Substitutions in a nanobody against the mimivirus DNA ligase BRCT domain

The target was the BRCT domain of DNA ligase from Acanthamoeba polyphaga mimivirus.

Target sequence: NSEGIFQNQTVVFTGFRNADWQKFIENEGGKVSGSVSKNTSLLVYNDGEESSAKYQKAKQLGIKTMTKSSFSKKFEK

Starting nanobody, numbered sequentially along the chain: QLQLVESGGGLVQAGGSMRLSCAASRNLRFASMGWHRQAPGKQRELVAKIIYRRTDYADSVKGRFTISRDNTKNTVYLQMNSLKVEDTAVYYCAAQFFLDVDDYWGQGTQVTVSS

All structures and binding outcomes here were computed, and none was measured.

The first variant made Y52->N + D100->I, in CDR2 and CDR3. The starting nanobody had no reliable pose, so neither original residue had assignable contacts. The pair was predicted to diminish binding and was dropped. The variant could not be placed either, leaving no structural explanation.

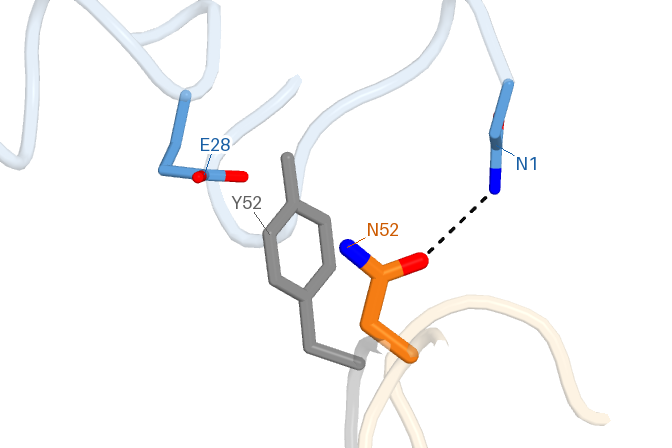
Y52->N near target N1 and E28 (blue), with the old side chain gray, the new one orange, and the old binder laid onto the new pose. These views use one predicted model apiece and draw its polar contacts as dashes; the text follows the consensus of the predictions, so the two can differ.

R29->K + K49->E changed two basic residues in CDR1 and CDR2, also without known partners. Predicted binding diminished. One substitution kept its charge and the other reversed it, but without a dependable pose neither could be blamed.

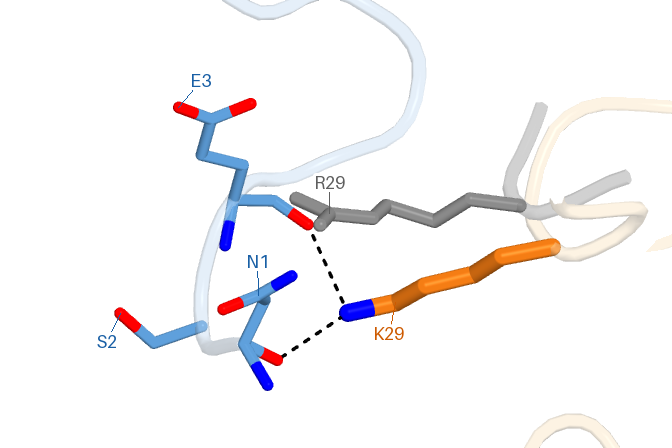
R29->K beside target N1, S2 and E3.

Next came R29->K + F98->L + L99->F + D100->S, which swapped two hydrophobic CDR3 residues and removed the neighboring acid. This was predicted to diminish binding, and the interface remained undefined.

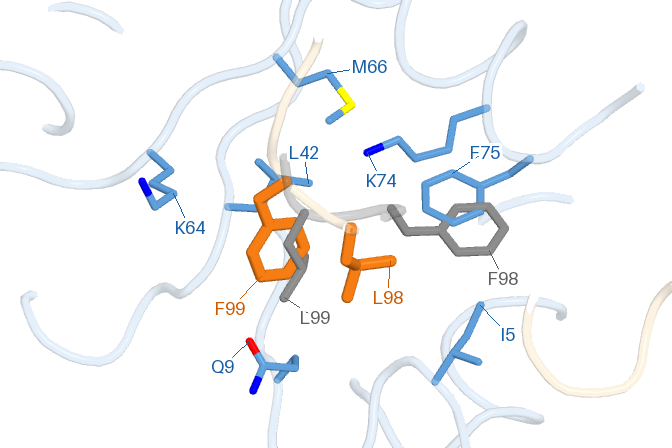
F98->L + L99->F among target I5, Q9, L42, K64, M66, K74 and F75.

F98->L + V101->P removed an aromatic ring from CDR3 and introduced a backbone-restricting proline. Modelled binding diminished, with no trustworthy contacts to say why. The starting design stayed the parent sequence.

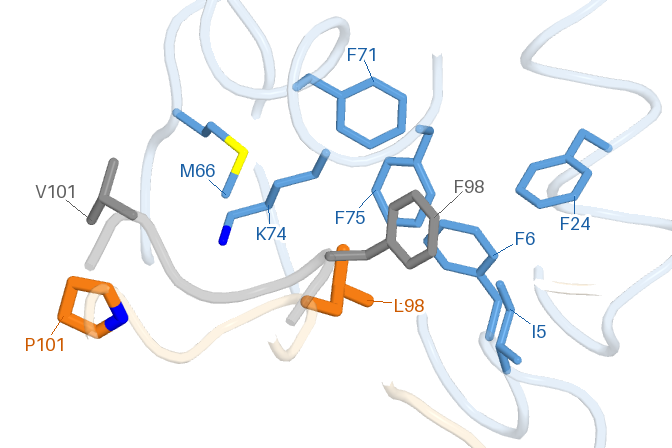
F98->L + V101->P with target I5, F6, F24, M66, F71, K74 and F75.

F97->G + L99->F took a ring off one unplaced CDR3 residue and put one on another. It was predicted to boost binding greatly and became the parent sequence. A confident pose appeared, with the G97 backbone hydrogen bonding to target K74. F99 lay against target F6, Q9, S41 and L42 and made a backbone hydrogen bond to target K64. Glycine may have relieved crowding and let the new ring settle, although neither substitution was isolated and L99->F had already appeared in a losing combination.

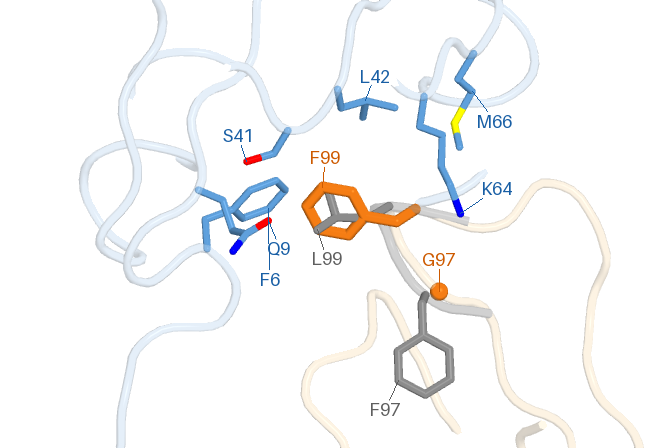
F97->G + L99->F with target F6, Q9, S41, L42, K64 and M66.

F30->I + V101->L altered two peripheral residues: F30 grazed target I5, and V101 grazed target M66, S70 and K74. Predicted binding was essentially unchanged, so neither was kept. I30 still only brushed I5, while L101 rested on M66. Binder I51 gained contact with target F75, and binder D56 formed a salt bridge with target K77, but these additions brought no evident benefit.

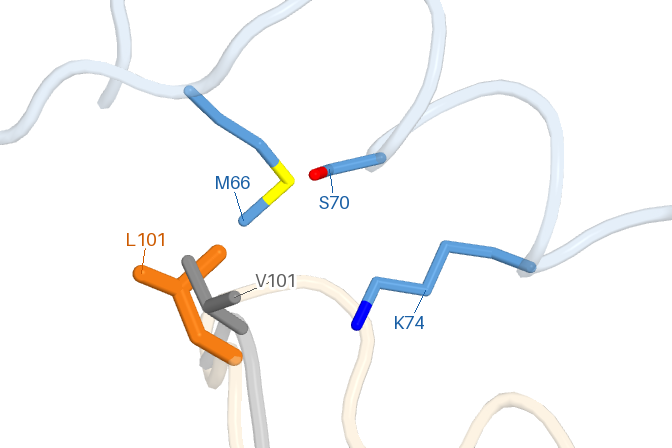
V101->L beside target M66, S70 and K74.

In Y52->R + F99->M + D100->F + V101->Y, the outgoing Y52 had touched target I5 and E28, hydrogen bonding to the latter. F99 had covered the target's L42 patch, D100 had made a salt bridge to target K64 and a backbone hydrogen bond to K74, and V101 had been peripheral. The set was predicted to diminish binding sharply, and no reliable pose survived. Losing both the ring at 99 and the charge pair was a plausible cause.

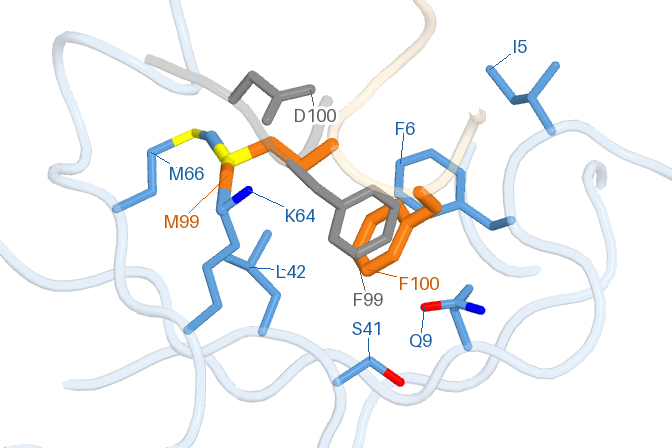
F99->M + D100->F with target I5, F6, Q9, S41, L42, K64 and M66.

F30->A + D56->N + F98->R + F99->L followed. Besides the F30 and F99 contacts already described, D56 had leaned on target K77, and F98 had sat among target I5, F6, F24, F71, K74 and F75. Expected binding fell steeply, and the pose became uncertain. Arginine probably suited that largely hydrophobic site poorly, since burying a charge is costly, though the other substitutions could have contributed.

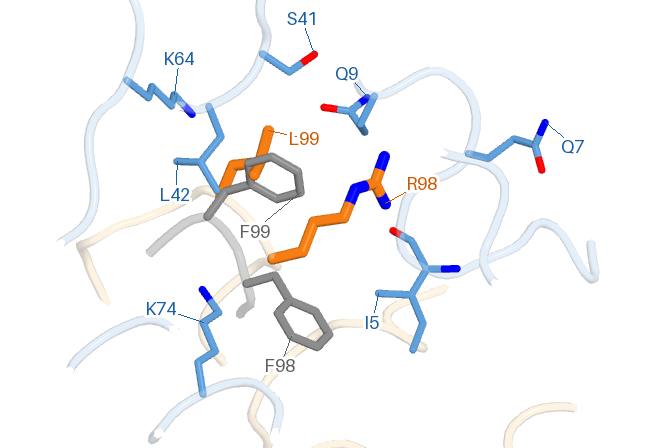
F98->R + F99->L near target I5, Q7, Q9, S41, L42, K64 and K74.

F98->L + V101->P was then tried on the current parent sequence, replacing the well-surrounded ring and the peripheral valine. It was predicted to diminish binding here too. L98 reached only target I5 and F75, P101 had no consistent partner, and F99 lost its backbone bond to target K64. Binder A31, R54 and N71 gained contacts with target F75, K77 and E3, respectively, without making up the difference. Proline may have constrained the loop unfavorably around the smaller leucine.

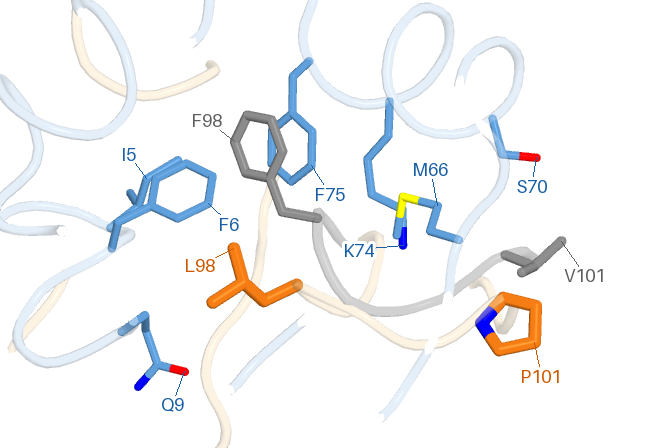
F98->L + V101->P with target I5, F6, Q9, M66, S70, K74 and F75.

K49->Q + Y52->H + G97->R + D100->L replaced a lysine that skimmed target K77, the tyrosine bonded to target E28, and two residues whose backbones held target K74. Computed binding diminished greatly, and the nanobody could no longer be placed with confidence. A bulky residue at 97 may have disrupted the backbone's close approach, while leucine at 100 could not keep the salt bridge to target K64.

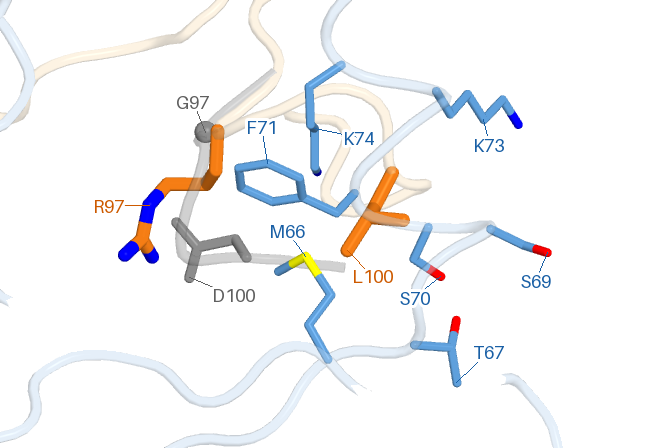
G97->R + D100->L, laid onto the earlier design's pose, near target M66, T67, S69, S70, F71, K73 and K74.

Y52->G + F98->L removed the side chain touching target I5 and E28 and shrank the one in the hydrophobic site. The pair was predicted to boost binding and was carried forward. G52 only brushed I5 and E28, and L98 met target I5, F6 and F75. Binder framework residue N71 hydrogen bonded to the backbone of target E3, and T72 pressed against E3, although F99 lost its F6 contact and K64 bond. The smaller residues may have let the nanobody sit differently. Leucine at 98 was evidently acceptable in some combinations.

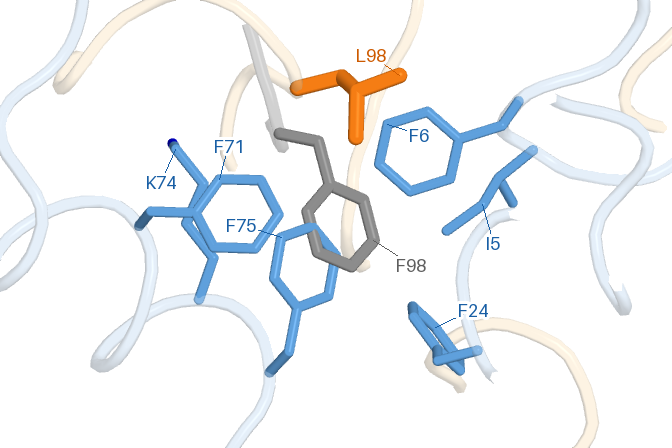
F98->L among target I5, F6, F24, F71, K74 and F75.

With R54->Q + F99->Q, glutamine replaced an arginine lying on target K77 and the ring covering target Q9, S41 and L42. A large drop in binding was predicted. Q54 scarcely reached target F24, Q99 engaged target K64 through packing and a backbone hydrogen bond, and L98 lost target I5. A flexible polar side chain was probably a poor replacement for the ring, though the change at 54 might also have mattered.

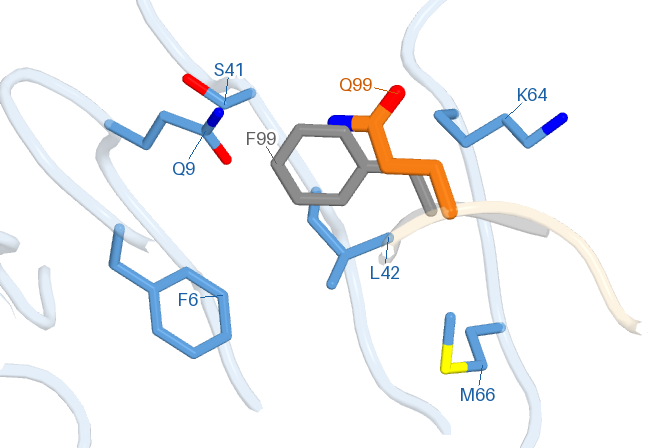
F99->Q with target F6, Q9, S41, L42, K64 and M66.

The next variant was I51->L + Q96->E + D100->T + D103->Y. I51 had touched target F75, Q96 had grazed target K74, D100 had bonded to K74 through its backbone, and D103 had lacked a steady partner. These were predicted to boost binding, and all four entered the parent sequence. L51 spread across target I5, F24 and F75, E96 formed a salt bridge with K74, T100 kept the backbone bond, and Y103 remained unengaged. Binder R54 gained a hydrogen bond to the F75 backbone, and binder D70 and F99 picked up target N1 and F6, respectively, while R29 lost its bond to the I5 backbone. Better hydrophobic fit and the new charge pair were the likeliest contributors.

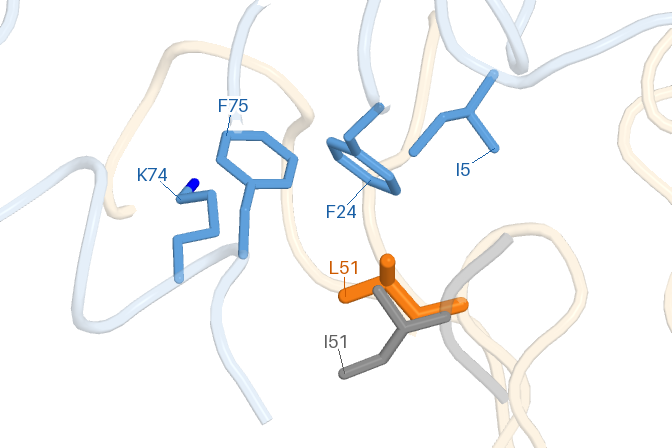
I51->L beside target I5, F24, K74 and F75.

L51->W + L98->I changed the two leucines that shared target I5 and F75. Modelled binding diminished markedly. W51 lay against target K77 instead, I98 missed target F6, and binder D70 lost target N1. Both replacements were hydrophobic, which suggested that size and branching mattered as well.

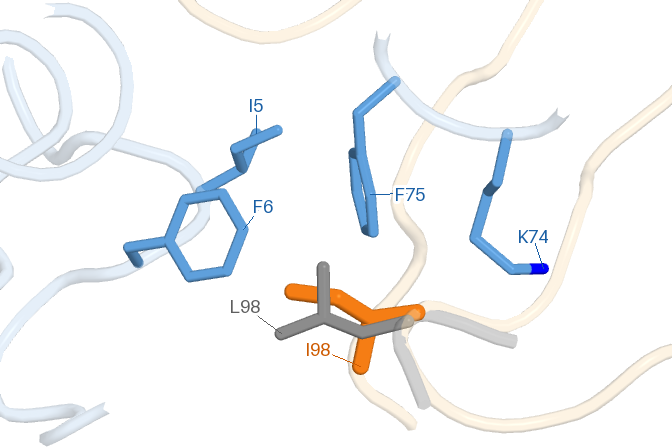
L98->I with target I5, F6, K74 and F75.

R29->N + A31->M + E96->Y + T100->E involved CDR1 and CDR3. R29 had bonded to the backbone of target Q7 and touched Q9, A31 had sat against target K74 and F75, and E96 and T100 had both held K74. The combination was predicted to diminish binding severely and gave no dependable pose. Crowding at 31 and loss of the salt bridge were possible reasons.

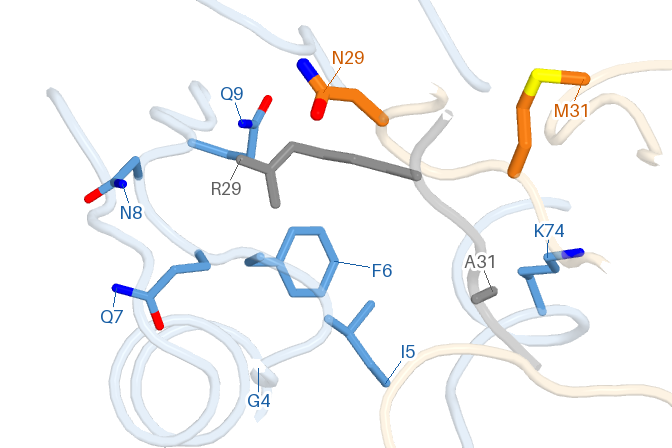
R29->N + A31->M near target G4 through Q9 and K74.

In R53->Y + R54->F + E96->Q + L98->Y, the old R53 had skimmed target N27 and E28, R54 had engaged target F24 and F75, E96 had paired with target K74, and L98 had occupied the hydrophobic site. Predicted binding dropped a long way, and the placement became unreliable. Neutralizing E96 or burying a tyrosine hydroxyl at 98 could have been costly.

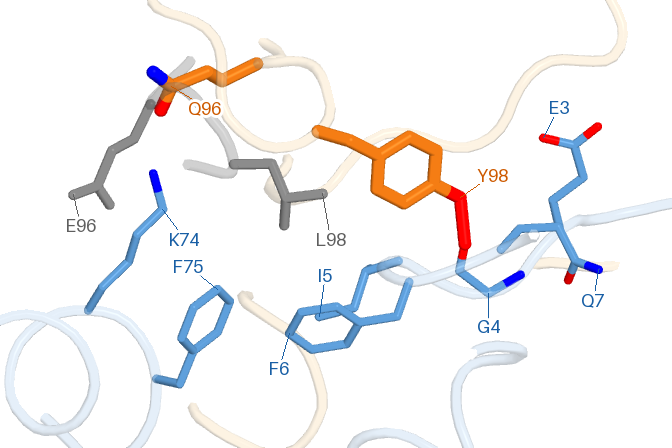
E96->Q + L98->Y with target E3 through Q7, K74 and F75.

G52->L + R53->N + L98->S + F99->W altered two residues lightly touching target E28, along with the CDR3 pair that met at target F6. It was predicted to diminish binding greatly, leaving no confident interface to inspect. Serine likely underfilled the hydrophobic site, and the larger residues at 52 and 99 may not have fitted.

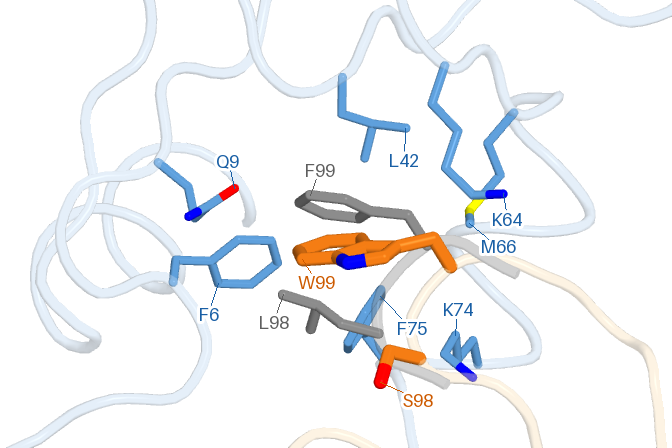
L98->S + F99->W among target F6, Q9, L42, K64, M66, K74 and F75.

The best design overall carried I51->L + Y52->G + Q96->E + F97->G + F98->L + L99->F + D100->T + D103->Y. It had a confidently modelled interface and was predicted to bind far better than the start.

Final sequence: QLQLVESGGGLVQAGGSMRLSCAASRNLRFASMGWHRQAPGKQRELVAKILGRRTDYADSVKGRFTISRDNTKNTVYLQMNSLKVEDTAVYYCAAEGLFTVDYYWGQGTQVTVSS

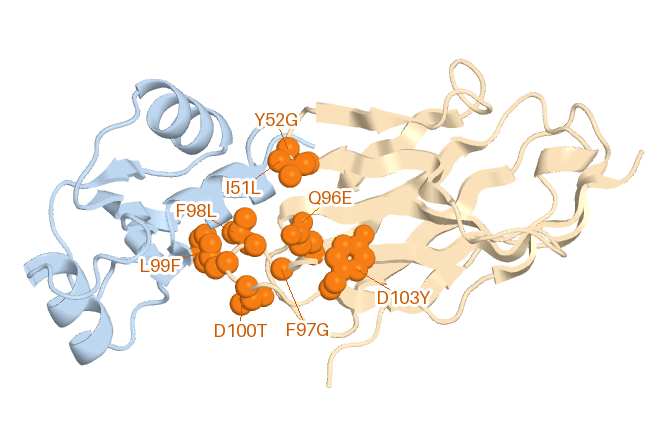
The whole final complex, with the target pale blue, the binder pale orange, and side chains differing from the start as orange spheres.

The predictions favored a binder that covered target I5, F6, F24 and F75 with medium-sized hydrophobic residues, here L51 and L98, and laid a phenylalanine at 99 across target F6, Q9, S41, L42 and K64. Around target K74 they favored an acid at 96, glycine at 97, backbone hydrogen bonds from 97 and 100, and a small alanine at 31. Binder R29, R54 and framework residues 70 to 72 supplied the rim, with glycine accepted at 52. Variants with polar residues at 98 or 99, bulky ones at 31, 51 or 97, or a neutral replacement for E96 were predicted to bind much more weakly. Because every variant combined substitutions, these preferences remained inferences about individual positions.